Editing a minibinder against an IS116/IS110/IS902 family transposase

The target is a transposase IS116/IS110/IS902 family protein from unclassified Candidatus Kentron, possibly just one domain of it.

Target sequence: MKVLPQWSSAPVVDSLIALRGIDKISAMVLLGELGDISRFDSPKQLMAYLGLTPSEHGSGKRRRQVAVTLTGNSRARRTLIESAWSYRFPARKTMHLKRKAADASEEAKAIAWTAQRRLCGRSYALMRVGKNSKLACVAIARELVGFVWDIVRQEMPKLAAN

Starting minibinder: NKEEIAELAEEIKKLYEGGPVSEEKKEELKKWAESEAPGLTLEESIDYFIGLLKKEKDRDKAIFYWLVAQGLSIILEEEEEQ

Structure prediction before any mutation:
């Protein structure tokens, strides 16, 4: 059993949980299911891999190919959608979030606050125009992937340098 | 009342945007919130309006509660930074 390799991911988890709606279990699921998500050329590729893009309406073949991809990463997708529901409410710097992010890097905390401001505001804008709440949540989850990607790319090289 | 909601939304929007908002306007929002939920701290009032938002099915009322909670959250953040 390799305790040190398991422990070596702890700083990335510590920073990921700065994101509102993402706890330790969620962060570990995301890292475990996605591996090195920096392998994607862009957050858009990651979003498509997870099946979170709004235009999933291909022909039957295209829909089946997306579904096959999603089978391998459905846990990560569900985790992100569940986390996205918390952004329906106003952006806040609660004591709970501060405690949760105690060991997060300053860069990750800044990313997480940006995520709150942008995603809570977008959720509000979608509510104002009457967007279906489940569709709005998927749209928020899609953007949340971008912030997850940003944090991992910020933190993973630090592990390699040690 | 839709027109009253729209007027409150514009006032709260000014608070949200970080523009010059008089201490009178901040106190007006806080006083109104106290009248709706007496005896709560500012943080508890935010939780109260979020609670109302969670249960609300009428979109205009949900928008209103969201804006109130956001405005109070901005005020709380400012007070904690002083």
């Amino acid at each position: 059993m390799k305790v040190l390799p398991q422990w070596s991911s702890a700083p990335v988890v510590d920073s990921l949980i700065a994101l509102r709606g993402i706890d330790k279990i969620s962060a570990m699921v995301l890292l475990g299911e996605l591996g090195d998500i920096s392998r994607f050329d862009s957050p858009k590729q990651l979003m498509a891999y997870l099946g979170l893009t709004p235009s999933e309406h291909g022909s039957g073949k295209r829909r089946r190919q997306v579904a096959v991809t999603l089978t391998g990463n459905s846990r990560a997708r569900r985790t992100l959608i569940e986390s996205a529901w918390s952004y329906r409410f106003p952006a806040r710097k609660t004591m709970h979030l501060k405690r949760k992010a105690a060991d997060a890097s300053e860069e990750a905390k800044a990313i997480a606050w940006t995520a709150q401001r942008r995603l809570c505001g977008r959720s509000y804008a979608l509510m104002r125009v009457g967007k279906n709440s489940k569709l709005a949540c998927v749209a928020i989850a899609r953007e949340l992937v971008g912030f997850v990607w940003d944090i991992v790319r910020q933190e993973m090289p630090k592990l390699a340098a040690n | 009342n839709k027109e009253e909601i729209a007027e409150l939304a514009e006032e709260i929007k000014k608070l949200y945007e970080g523009g010059p908002v008089s201490e009178e306007k901040k106190e007006e929002l806080k006083k109104w919130a106290e009248s709706e939920a007496p005896g709560l701290t500012l943080e508890e009032s935010i939780d109260y309006f979020i609670g109302l938002l969670k249960k609300e099915k009428d979109r205009d009322k949900a928008i209103f509660y969201w804006l109130v909670a956001q405005g109070l959250s901005i005020i709380l953040e400012e007070e904690e930074e002083q």

Every structure and binding effect described here is computed, not measured.

1. Q: What happens with the binder edits Asp47→Tyr + Ala62→Asp? Asp47, on the third helix, forms a salt bridge with target Arg92, and Ala62, on the fourth, grazes target Met127. A: The modelled interface deteriorates sharply, and no reliable pose emerges. Tyrosine cannot supply the charge for that salt bridge, and aspartate is a poor partner for methionine, so either edit could be responsible.

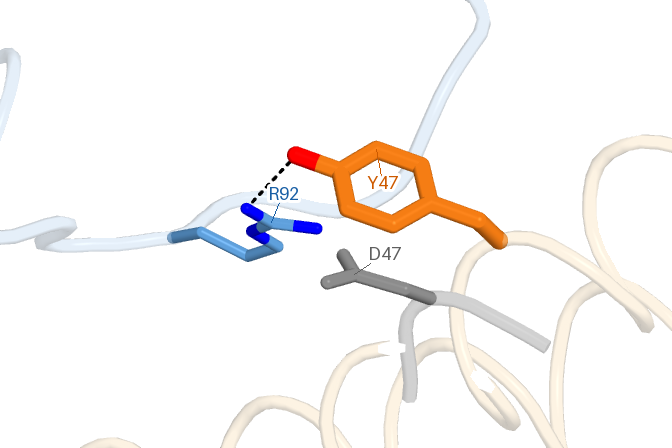
Asp47→Tyr beside target Arg92, with the old side chain in gray, the new one in orange and target residues in blue. Throughout, dashed lines are the polar contacts of just the one model drawn; only those that persist from model to model count as bonds in the text.

2. Q: How does Leu67→Ile + Gln70→Met fare? Both sit on the fourth helix, Leu67 against target Tyr124 and Gln70 against target Pro90. A: This mutant ranks far worse. The new residues keep those partners, Met70 adds target Ala91, and binder Tyr16 now meets target Gly121. The contacts do not explain the drop.

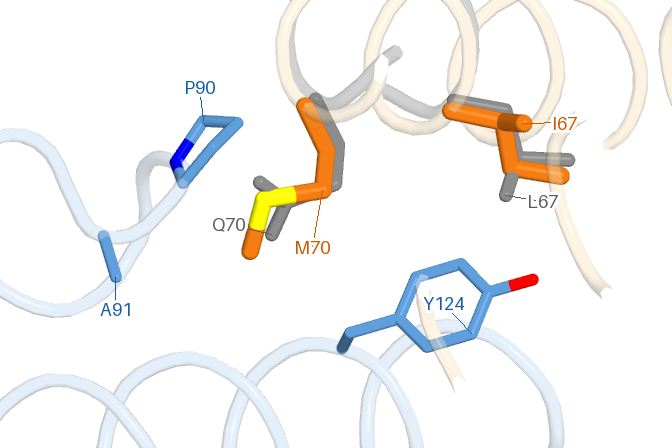
Leu67→Ile and Gln70→Met with target Pro90, Ala91 and Tyr124.

3. Q: What about Ile46→Met + Ala69→Ser + Glu80→Tyr? Ile46 rests on target Arg92, Ala69 lies against target Pro90, and Glu80 only brushes target Lys98. A: The combination is predicted to weaken binding greatly. With no dependable pose, any reason is a guess, but a flexible methionine and a polar serine may fit these nonpolar contacts less well.

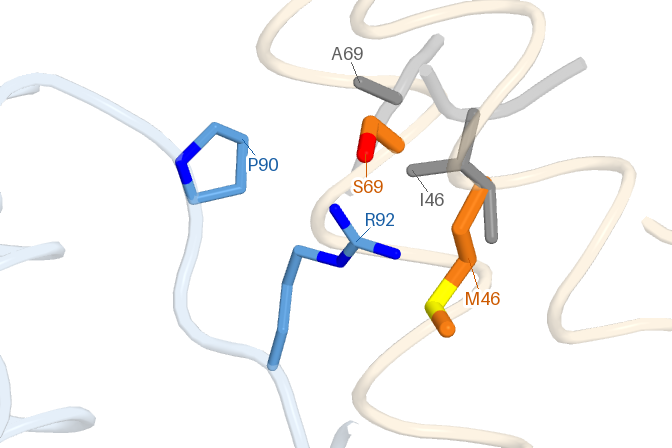
Ile46→Met and Ala69→Ser near target Pro90 and Arg92.

4. Q: Along the third helix, Ile46 touches target Arg92, Ile50 spans target Phe89, Pro90 and Arg92, and Lys54 lies on Phe89. What does Ile46→Leu + Ile50→Leu + Lys54→Val do? A: It is predicted to be deleterious. Leu46 and Val54 keep their partners, and binder Ser73 gains a hydrogen bond to the backbone of target Ala91, but Leu50 reaches only Pro90. Thinner coverage of this target loop may be the cost.

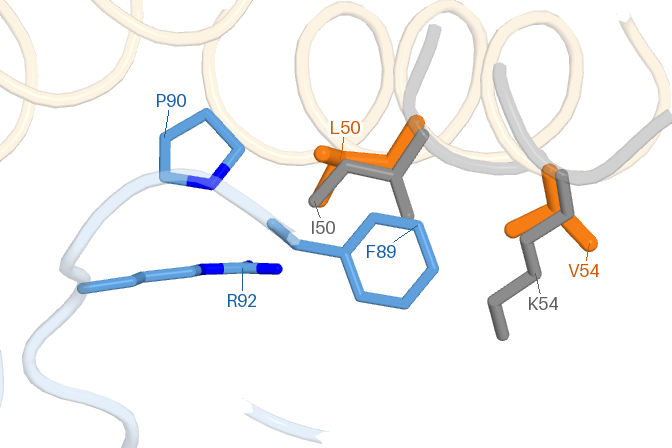
Ile50→Leu and Lys54→Val with target Phe89, Pro90 and Arg92.

5. Q: What follows from Ile46→Thr + Arg59→Val? Ile46 leans on target Arg92, while Arg59, on the fourth helix, contacts target Gly130. A: The mutant ranks far worse and cannot be placed with confidence. Both replacements are shorter and may fall short of their partners.

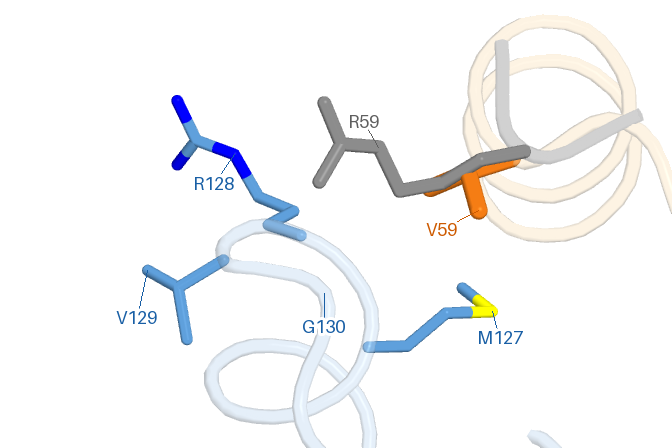
Arg59→Val with target Met127, Arg128, Val129 and Gly130, the mutant laid onto the earlier design's pose.

6. Q: Tyr16, on the first helix, skims target Arg117, and Ile63, on the fourth, sits against target Tyr124 and Arg128. How does Tyr16→Glu + Ile63→Leu compare? A: It is predicted to bind more weakly. The binder adopts a different pose, in which Glu16 makes a backbone-to-backbone hydrogen bond with target Lys93 and Leu63 retains only Tyr124. That bond needs no particular side chain, so it says little for glutamate.

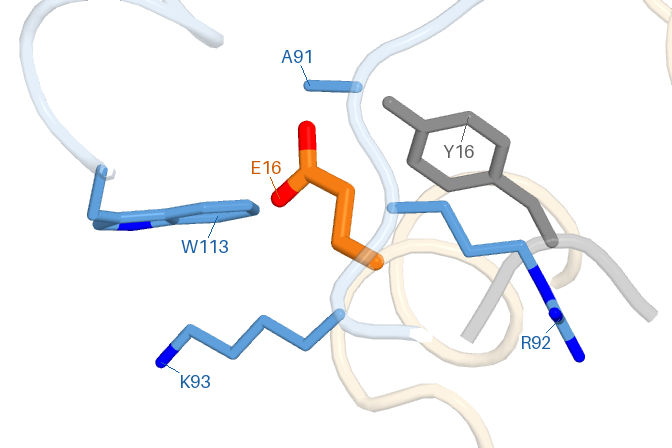
Tyr16→Glu with target Ala91, Arg92, Lys93 and Trp113, the old binder laid onto the new pose.

7. Q: And Tyr16→Phe + Ile46→Leu, given Tyr16's faint contact with target Arg117 and Ile46's packing against target Arg92? A: The modelled interface deteriorates. Yet Phe16 settles on target Gly121 and Tyr124, Leu46 keeps Arg92, binder Glu43 gains a salt bridge with Arg92, and binder Ser73 bonds to the target's Ala91 backbone. These contacts leave the result unexplained, although every mutant so far that replaces Ile46 loses ground.

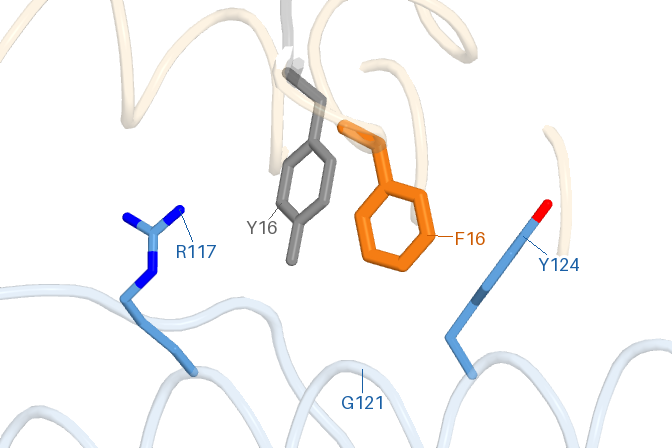
Tyr16→Phe with target Arg117, Gly121 and Tyr124.

8. Q: What does Ile50→Glu + Ala62→Met bring? Ile50 covers target Phe89, Pro90 and Arg92, and Ala62 hardly reaches target Met127. A: The pair is predicted to strengthen binding, and this mutant becomes the working design. Glu50 stays against Phe89 and forms a salt bridge with Arg92, while Met62 packs against Met127. Glutamate plausibly suits a spot between a ring and a positive charge, and methionine probably fills space that alanine leaves empty. Their shares cannot be separated.

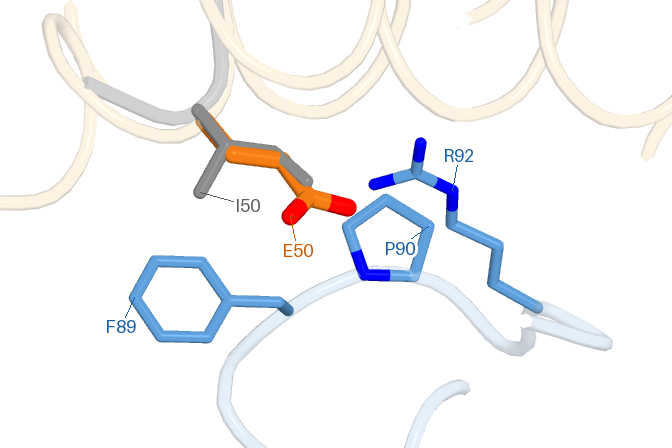
Ile50→Glu with target Phe89, Pro90 and Arg92.

9. Q: In the working design, Leu67 meets target Tyr124, Gln70 meets target Pro90, and Glu80 grazes target Lys98. What comes of Leu67→Phe + Gln70→Met + Glu80→Asp? A: The effect is predicted to be strongly deleterious. Phe67 and Met70 hold the same partners, and Asp80 has no lasting contact. As in mutant 2, changing positions 67 and 70 together is costly, perhaps through a poorer fit that the contacts do not reveal.

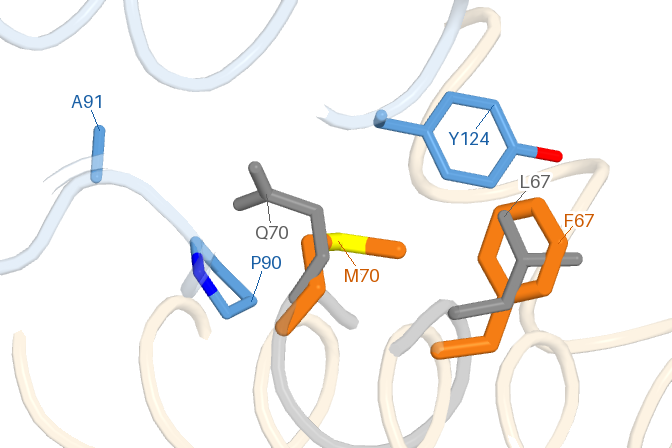
Leu67→Phe and Gln70→Met with target Pro90, Ala91 and Tyr124.

10. Q: How about Glu43→Asp + Leu67→Gly? Glu43, on the third helix, has a backbone hydrogen bond to target Arg92, and Leu67 rests on target Tyr124. A: This mutant is predicted to bind much more weakly. Asp43 keeps the bond and adds a salt bridge with Arg92, but Gly67 loses touch with the target, and binder Glu77 loses its salt bridge to target Lys93. Glycine is the likelier cause, since it removes a nonpolar contact and tends to destabilize helices.

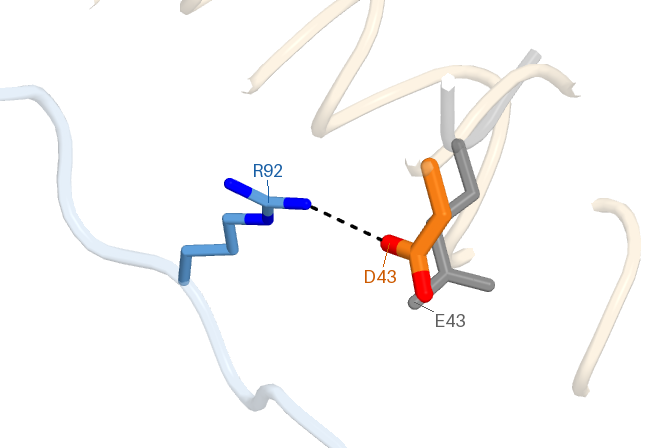
Glu43→Asp beside target Arg92.

11. Q: Lys13, on the first helix, lies near the like charge of target Arg128, Glu50 engages target Phe89 and Arg92, and Gln70 touches target Pro90. Where does Lys13→Trp + Glu50→Leu + Gln70→Phe land? A: It ranks worse than the working design. Trp13 lies against target Tyr124 and Phe70 stays on Pro90, but binder Ala69 loses that proline. Leu50 again touches only Pro90, and giving up Phe89 and the salt bridge may outweigh any relief of repulsion.

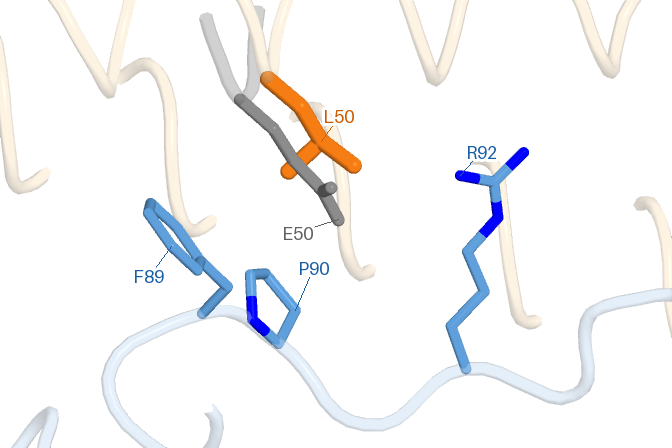
Glu50→Leu with target Phe89, Pro90 and Arg92.

12. Q: What is the effect of Glu50→Lys + Glu77→Ile? Glu50 lies on target Phe89 and pairs with target Arg92, while Glu77, on the fourth helix, pairs with target Lys93. A: The modelled interface deteriorates greatly. Lys50 keeps Phe89 and Ile77 contacts Arg92, but both salt bridges disappear, as does binder Glu43's backbone bond. Removing two acids and adding a base probably suits this positively charged loop poorly.

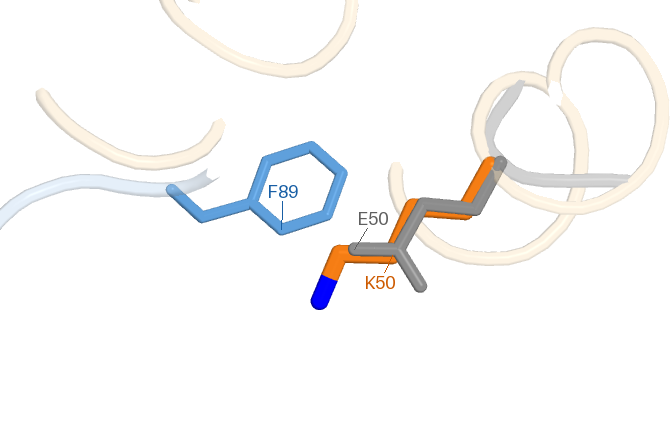
Glu50→Lys with target Phe89, the old binder laid onto the new pose.

13. Q: What should we expect of Ala6→Leu + Leu15→Glu, at two first-helix positions with no stable target contact? A: The edits are predicted to be beneficial, and both join the working design. Neither new residue makes a stable contact either, so the interface offers no explanation. An effect on the binder's own fold is possible.

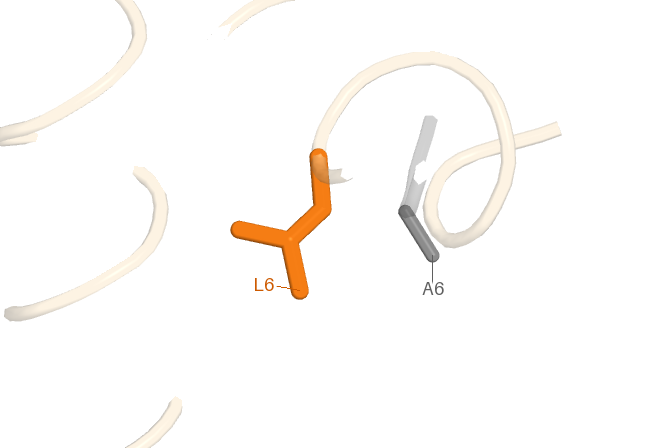
Ala6→Leu, the old binder laid onto the new pose, with no target residue close enough to draw.

14. Q: How does Ser35→Lys + Phe64→Ile + Ser73→Ile turn out? Ser35, on the second helix, and Phe64, on the fourth, have no lasting target contact, while Ser73, also on the fourth, brushes target Ala91 and Arg92. A: The modelled interface improves, and all three edits are carried forward. Lys35 and Ile64 remain out of contact, but Ile73 packs against target Pro90 and Arg92. Binder Lys13 now touches target Tyr124, and binder Glu77 rests on target Lys93 and hydrogen-bonds to its backbone. Binder Glu43 loses its backbone bond, and binder Glu80 a salt bridge to target Lys98. Added nonpolar cover from Ile73 is a plausible reason for the gain, though this mutant does not isolate it.

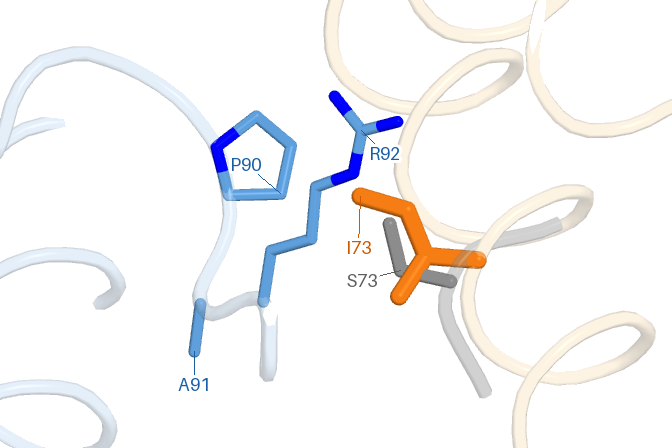
Ser73→Ile with target Pro90, Ala91 and Arg92.

15. Q: Glu10, on the first helix, forms a salt bridge with target Arg128, and Glu50 forms one with target Arg92 while touching target Phe89. What does Glu10→Phe + Glu50→Gly do? A: It is predicted to weaken binding greatly. Phe10 only skims Arg128, and Gly50 scarcely reaches Phe89. The loss of two charge pairs is the likely reason, perhaps compounded by glycine in a helix.

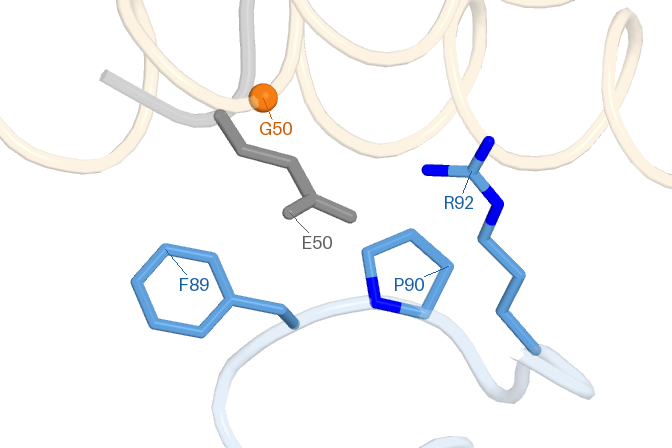
Glu50→Gly with target Phe89, Pro90 and Arg92.

The best design overall is mutant 14, which carries Ala6→Leu + Leu15→Glu + Ser35→Lys + Ile50→Glu + Ala62→Met + Phe64→Ile + Ser73→Ile. It ranks far better than the start, and its interface is predicted with confidence.

Final sequence: NKEEILELAEEIKKEYEGGPVSEEKKEELKKWAEKEAPGLTLEESIDYFEGLLKKEKDRDKMIIYWLVAQGLIIILEEEEEQ

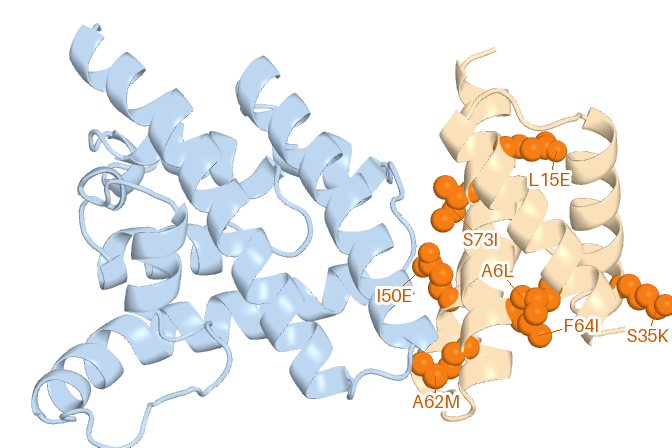
The whole final complex, with the target in pale blue, the binder in pale orange and the side chains that differ from the start as orange spheres.

What does this target want from a binder? The predictions favor acidic side chains facing its positive charges: binder Asp47 and Glu50 at target Arg92, Glu10 at target Arg128, and Glu77 at target Lys93. They also favor close nonpolar packing on two patches. On the target loop from Phe89 to Arg92, this comes from binder Ile46, Leu53, Ala69 and Ile73, along with the carbon chains of Lys54 and Gln70. On the target helix bearing Tyr124, Met127 and Arg128, it comes from binder Met62, Ile63 and Leu67, flanked by Lys13 and Arg59. Binder Trp66, never edited here, spans both patches and hydrogen-bonds to the backbone of target Arg88.

The predictions disfavor removing those acids, putting leucine or lysine at binder position 50, placing glycine in the contacting helices, and replacing Ile46, Leu67 or Gln70, even where a substitute keeps the same partners. Because every mutant combines edits, these preferences are inferred from patterns and are not established for any single residue.